Scientist: The target is Protein NATD1 from Anopheles: MSCLLAARTIASRLSTNRRYGTAALAAAAVRNDPKREKFVIALGESDEAYLKYSENRTSNTISLEHTFVPDAGKGKGLGKQLAEAAFQYAIEKQLKVKLECDFTVKYFKDNESKYKAYVTE

The starting nanobody, numbered sequentially along its chain, is: EVQLVESGGGLVQPGGSLTLSCAASGFTFEYTSMAWYRQAPGKKRELVAGINFKGRTDYMDSVKGRFTISRDNAKNSVYLQMNSLRAEDTAVYYCATRDLEGYDDNIVWGQGTLVTVSS

Colleague: All structures and binding outcomes here are computed predictions, not laboratory measurements.

Scientist: What is the expected outcome of p.Tyr103Phe, in the binder's CDR3, relative to the starting design?

Colleague: Likely comparable, so Tyr103 stays. Either ring rests against target Gly79, Lys80, Phe103, Lys106 and Tyr107. Removing the hydroxyl costs a hydrogen bond to target Asp110, which suggests that this bond adds little.

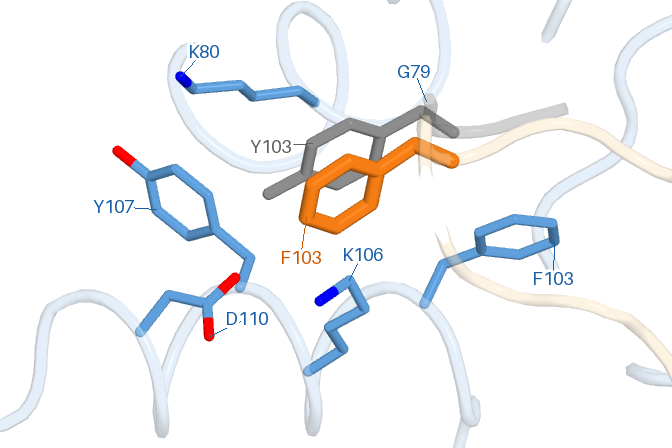
The p.Tyr103Phe site is overlaid with the old side chain gray, the new one orange, and target residues including Lys80, Tyr107 and Asp110 blue. Throughout, dashed lines are the polar contacts of just the one model drawn; the text follows the consensus of the predictions, so the two can differ.

Scientist: Does the nanobody bind better with p.Thr32His in CDR1 and p.Asp105Met in CDR3?

Colleague: No, it is predicted to bind about the same, and neither is kept. Binder residue 32 only grazes target Asp102 either way. Met105 keeps contact with target Phe103 and trades a backbone hydrogen bond to Lys74 for packing against Thr67 and Val69. Elsewhere, binder Glu101 gains a salt bridge to target Lys106, while some packing against target Gly79 and Lys74 disappears. The gains and losses may cancel.

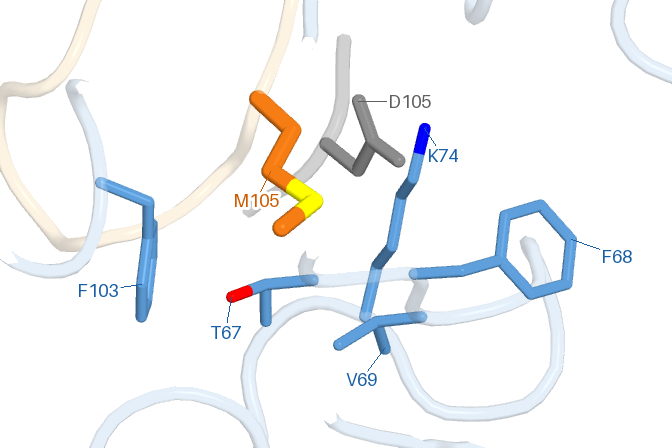
The p.Asp105Met substitution is shown with target Thr67, Val69, Lys74 and Phe103.

Scientist: What's the binding outcome of p.Ser33Leu in CDR1 with p.Leu100Ile in CDR3?

Colleague: A predicted improvement, making this the best design so far. Binder residue 33 exchanges hydrogen bonding with target Asp102 for nonpolar contact with Cys3. Ile100, like the leucine, lies against target Asp102, Phe103 and Lys106. Salt bridges appear from binder Arg98 to target Asp102 and binder Glu101 to target Lys106, and binder Tyr103 hydrogen-bonds to the backbone of target Tyr107. Neither substitution can be credited alone.

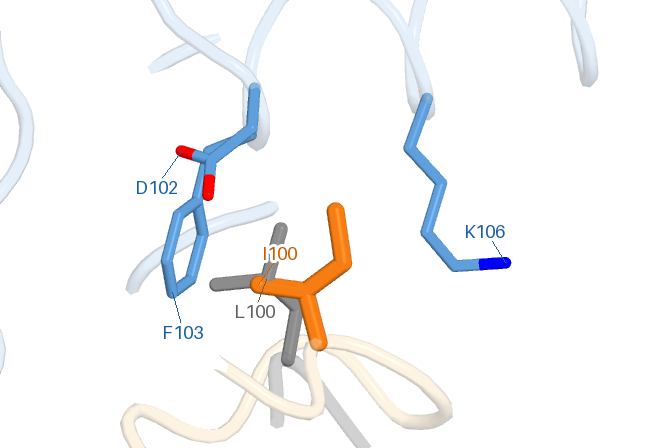
An overlay shows p.Leu100Ile beside target Asp102, Phe103 and Lys106.

Scientist: Which binds more tightly, the p.Tyr103Ala variant or the best design so far?

Colleague: The best design so far, by a wide predicted margin, so it stands. With alanine, no reliable binding arrangement emerges. A methyl group presumably cannot fill the space the ring occupies among target Gly79, Lys80, Phe103, Lys106 and Tyr107.

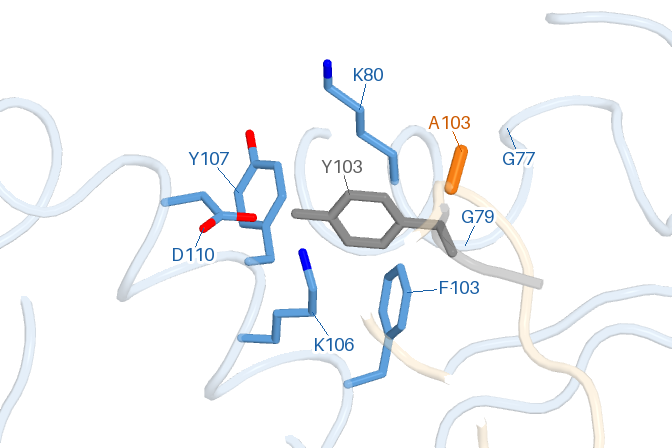
The p.Tyr103Ala substitution is shown with target Lys80, Phe103, Lys106 and Tyr107.

Scientist: If p.Arg98Leu is introduced in CDR3, what happens to binding?

Colleague: Predicted binding falls sharply, and Arg98 stays. The arginine pairs with target Asp102, hydrogen-bonds to the Thr67 backbone and touches Ile10 and Phe103. Leucine can supply neither the charge nor that hydrogen bond, which may be why the variant has no dependable placement on the target.

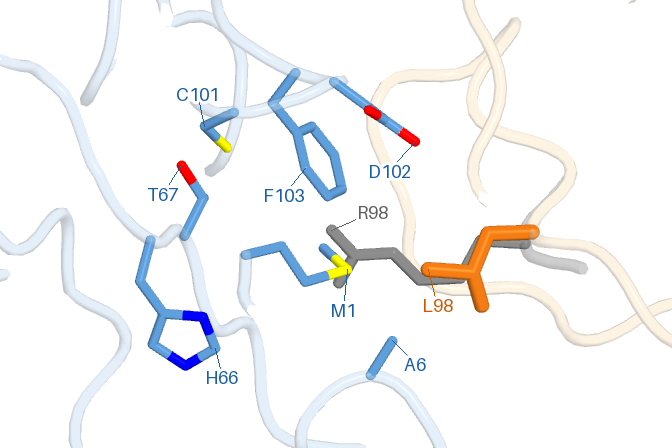
The p.Arg98Leu substitution is drawn with target Thr67, Asp102 and Phe103.

Scientist: What is expected from p.Phe53Val in CDR2 together with p.Ile100Trp in CDR3?

Colleague: Binding is likely impaired, so the pair is dropped. Val53 keeps contact with target Glu100 but loses Val105. Trp100 retains the isoleucine's neighbours and adds a hydrogen bond to target Asp102. However, the binder shifts: its Lys54 loses bonds to target Leu99 and Glu100, and its Arg98 lets go of target Thr67. The bulky indole could be responsible, but this variant cannot separate the substitutions.

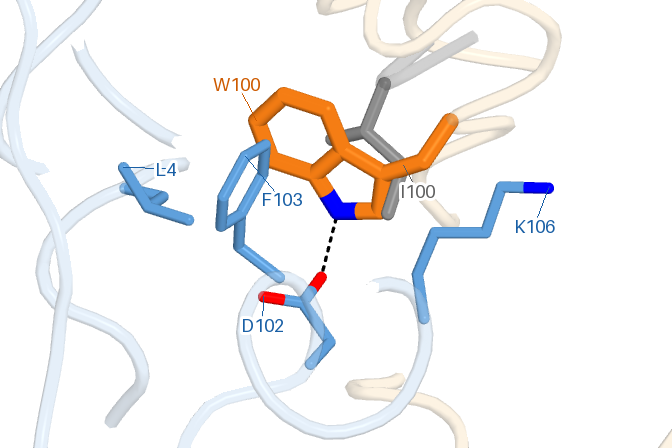
The p.Ile100Trp substitution appears with target Leu4, Asp102, Phe103 and Lys106.

Scientist: Does the nanobody bind better with p.Asp105Asn in CDR3?

Colleague: Yes, it is predicted to, and Asn105 is carried forward. The aspartate touches target Val69 and Phe103, and its backbone hydrogen-bonds to target Lys74. Asparagine instead lies against target Phe68. A neutral amide may suit these nonpolar neighbours better than a charge does.

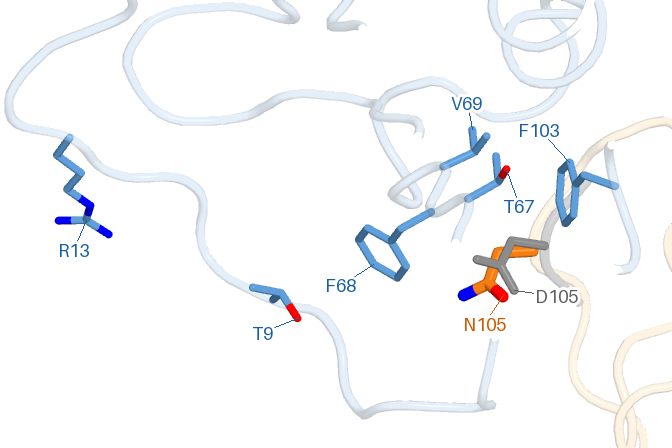
The p.Asp105Asn substitution is shown with target Phe68, Val69 and Phe103.

Scientist: What's the binding outcome of p.Tyr103Leu?

Colleague: A predicted reduction, so the tyrosine remains. Leucine covers the same target residues but lacks the hydrogen bond to target Asp110. Phenylalanine also lacks it without apparent cost, so the likelier explanation is that a flat aromatic ring fits this surface better than a branched chain.

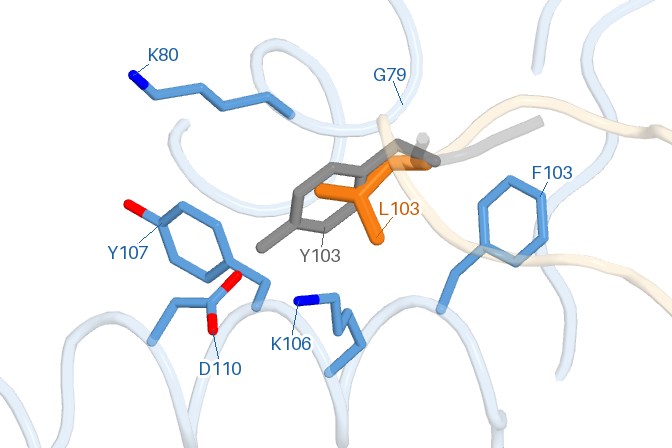
The p.Tyr103Leu substitution is drawn with target Lys80, Phe103, Tyr107 and Asp110.

Scientist: Compare the p.Arg98Lys variant with the best design so far: which binds more tightly?

Colleague: The best design so far is predicted to, and it keeps Arg98. Lysine preserves the salt bridge to target Asp102 but loses the hydrogen bond to the Thr67 backbone and the packing against Phe103. Charge alone seems insufficient, whereas arginine's broad guanidinium group can serve several partners at once.

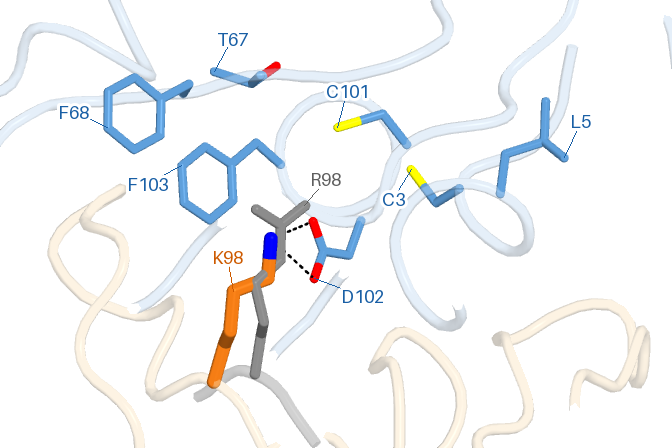
The p.Arg98Lys substitution appears with target Thr67, Asp102 and Phe103.

Scientist: Suppose p.Asp104Asn goes into CDR3. What happens to binding?

Colleague: Predicted binding drops steeply, so Asp104 stays. Asparagine still touches target Lys74 but loses the hydrogen bond to the Gly75 backbone, and binder Tyr103 loses its bond to target Asp110. A negative charge near that lysine may matter, though the contacts do not fully explain so large a drop.

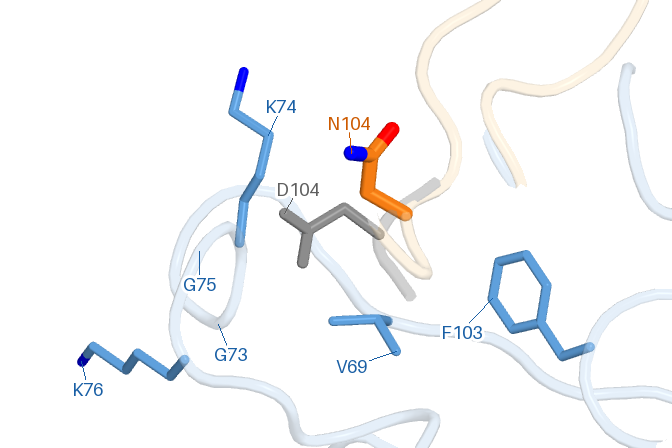
The p.Asp104Asn substitution is shown with target Gly73, Lys74, Gly75 and Lys76.

Scientist: What is the expected outcome of p.Leu33Lys in CDR1?

Colleague: Likely impaired binding, and Leu33 is retained. Leucine rests against target Cys3 and Leu4, whereas lysine only brushes target Asp102. The variant apparently gives up hydrophobic packing without gaining a useful charge pair.

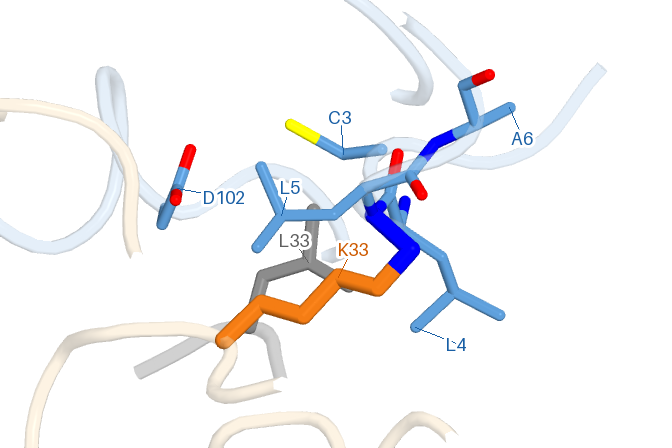
The p.Leu33Lys substitution is drawn with target Cys3, Leu4 and Asp102.

Scientist: Does the nanobody bind better with p.Arg98Ser and p.Glu101Asp, both in CDR3?

Colleague: No, it is predicted to bind far worse, and neither is adopted. Beforehand, binder Arg98 engages target Thr67, Asp102 and Phe103, and binder Glu101 pairs with target Lys106. Afterwards, no trustworthy complex emerges. The earlier substitutions at position 98 make losing arginine the main suspect, though this pair cannot establish that.

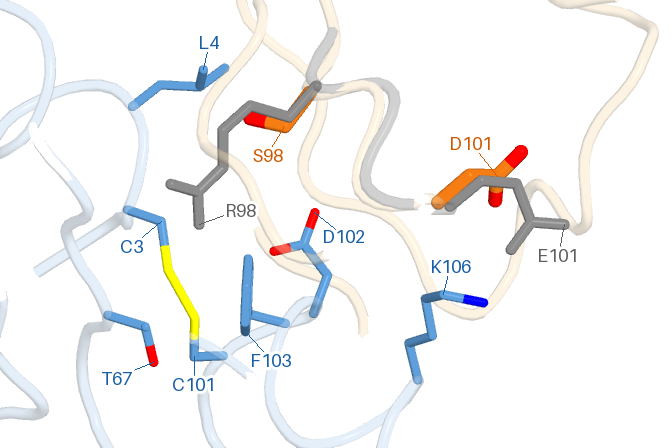
The p.Arg98Ser and p.Glu101Asp substitutions appear with target Thr67, Asp102, Phe103 and Lys106.

Scientist: What's the binding outcome of p.Phe53Val by itself?

Colleague: A predicted improvement, and Val53 joins the best design so far. Phenylalanine contacts target Leu99, Glu100, Cys101 and Val105, while valine meets Glu100 and Asp102. The binder shifts, and its Lys54 now leans on target Leu99 instead of hydrogen-bonding to that backbone. A smaller side chain may let CDR2 settle more favorably. This also points toward Trp100 as the problem in the earlier pair, although that variant lacks Asn105.

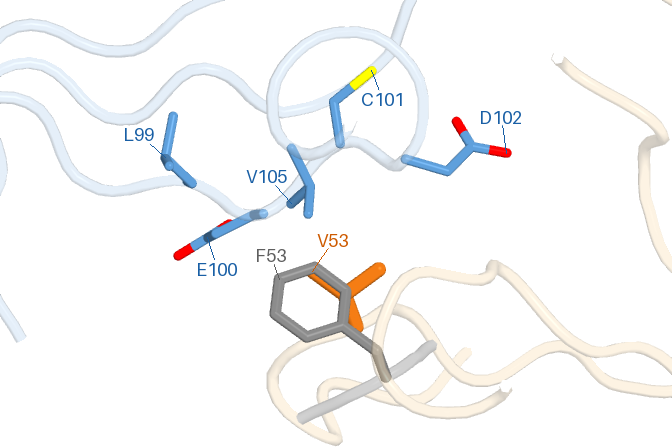
The p.Phe53Val substitution is shown with target Leu99, Glu100, Asp102 and Val105.

Scientist: Which binds more tightly, the CDR3 variant p.Asn106Phe or the best design so far?

Colleague: Neither; they look equivalent in the predictions, so Asn106 stays. It hydrogen-bonds to target Lys74, while phenylalanine finds no consistent partner. That bond seems dispensable.

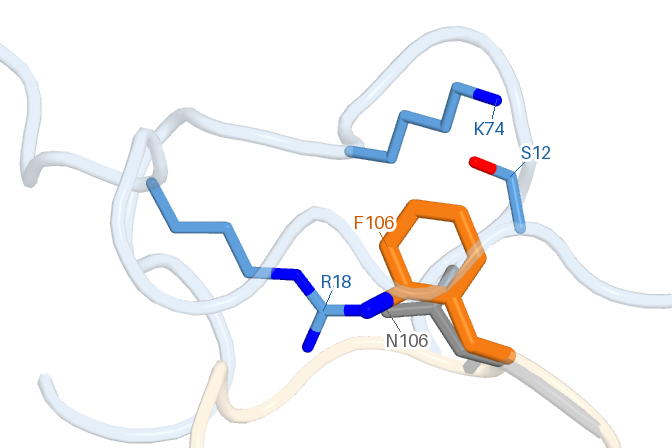
An overlay shows p.Asn106Phe with target Ser12, Arg18 and Lys74.

Scientist: If p.Glu101Asp is introduced alone, what happens to binding?

Colleague: Predicted binding stays put, and Glu101 remains. Both acids form the salt bridge with target Lys106, whose flexibility probably accommodates the shorter reach. This supports blaming p.Arg98Ser for the earlier pair's large loss.

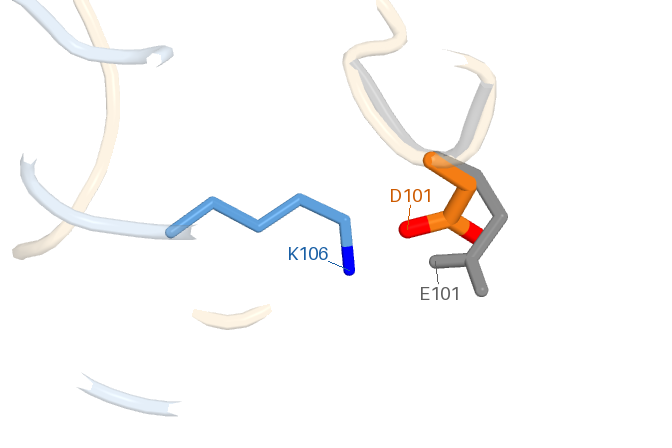
An overlay shows p.Glu101Asp beside target Lys106.

Scientist: What is the expected outcome of p.Asn52Asp in CDR2?

Colleague: Likely impaired binding, so Asn52 is kept. Both side chains graze target Glu100, and aspartate also brushes Cys3. Binder Arg56 gains packing against target Glu100, but binder Lys54 loses its packing against target Leu99 and Glu100. Repulsion between the neighbouring acids may disturb the loop.

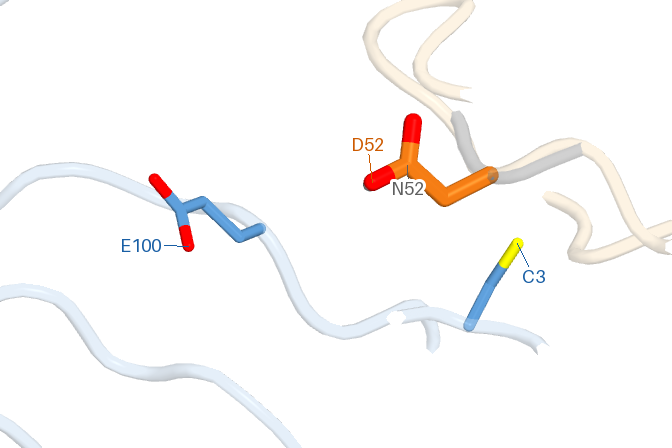
An overlay shows p.Asn52Asp with target Cys3 and Glu100.

Scientist: Does the nanobody bind better with p.Arg56Ser in CDR2?

Colleague: No, predicted binding is about the same, and Arg56 stays. Its salt bridge to target Glu100 disappears, and serine makes no lasting contact. Salt bridges can contribute little when water serves the separated charges equally well, which may apply here.

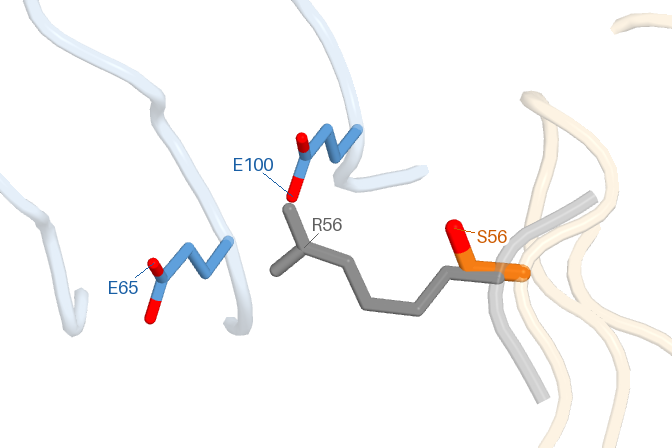
The p.Arg56Ser substitution is drawn with target Glu65 and Glu100.

Scientist: What's the binding outcome of p.Tyr103Arg?

Colleague: A large predicted reduction, so Tyr103 is retained. Tyrosine packs into its usual site and hydrogen-bonds to target Asp110 and the Tyr107 backbone, whereas the variant cannot be placed reliably. Arginine removes the ring and would put positive charge near target Lys80 and Lys106, both plausible penalties.

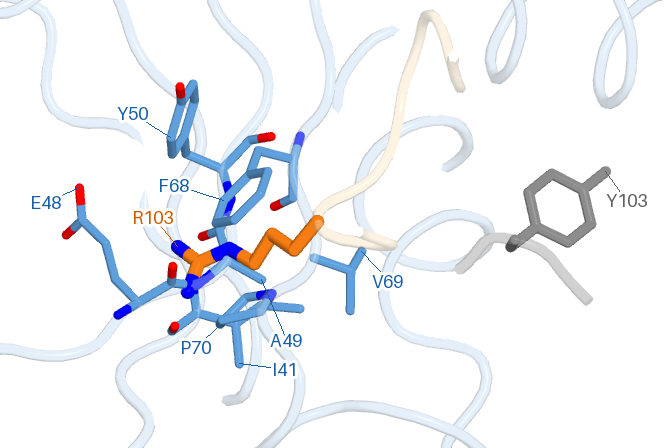
The p.Tyr103Arg variant is laid onto the earlier design's pose, with target residues including Glu48, Tyr50, Phe68 and Val69.

Scientist: Compare the p.Asn105Gly variant with the best design so far: which binds more tightly?

Colleague: The variant is predicted to, and Gly105 is carried forward. Asparagine rests against target Phe68, while glycine only skims Lys74 and Phe103, so direct contacts do not explain the gain. Glycine's backbone freedom might help neighbouring CDR3 residues settle.

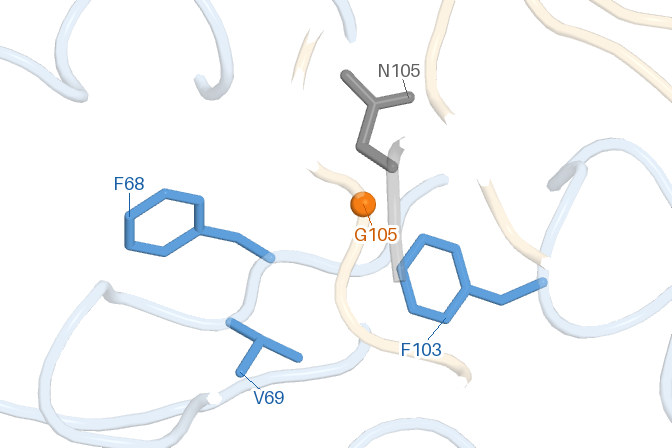
The p.Asn105Gly substitution is shown with target Phe68, Val69 and Phe103.

Scientist: Which design is best overall?

Colleague: The one carrying p.Ser33Leu, p.Phe53Val, p.Leu100Ile and p.Asp105Gly relative to the start. It is predicted to bind far better than the starting design, with a confidently modelled interface. Its sequence is: EVQLVESGGGLVQPGGSLTLSCAASGFTFEYTLMAWYRQAPGKKRELVAGINVKGRTDYMDSVKGRFTISRDNAKNSVYLQMNSLRAEDTAVYYCATRDIEGYDGNIVWGQGTLVTVSS

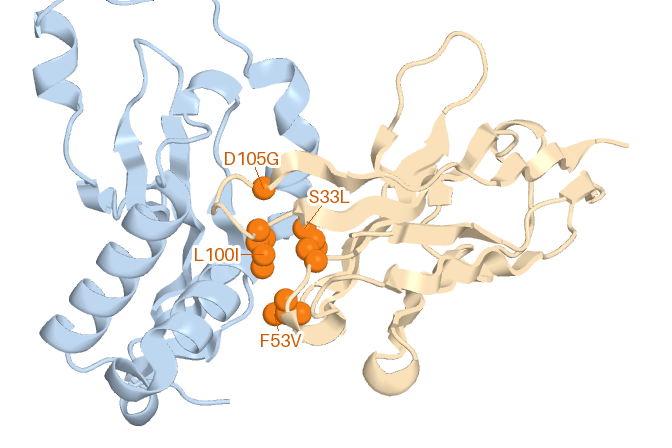
The final complex shows the target in pale blue, the binder in pale orange, and side chains that differ from the start as orange spheres.

Scientist: What does this target want from a binder?

Colleague: The predictions favor an interface carried by CDR3. Binder position 103 needs an aromatic ring, tyrosine or phenylalanine, against target Gly79, Lys80, Phe103, Lys106 and Tyr107. Position 98 needs arginine to reach target Thr67, Asp102 and Phe103, and position 104 strongly prefers aspartate to asparagine beside target Lys74 and Gly75.

Around that core, they favor valine at binder position 53 and glycine at 105, with asparagine next best there. Leucine at 33, facing the target's N-terminal residues, and isoleucine at 100 are favored as a pair. Either acid serves at 101, while the polar bonds from binder positions 56 and 106 appear optional.

They argue against small, aliphatic or positive residues at binder position 103, replacing Arg98 even with lysine, neutralizing Asp104, lysine at 33, aspartate at 52 near target Glu100, and probably tryptophan's bulk at binder position 100.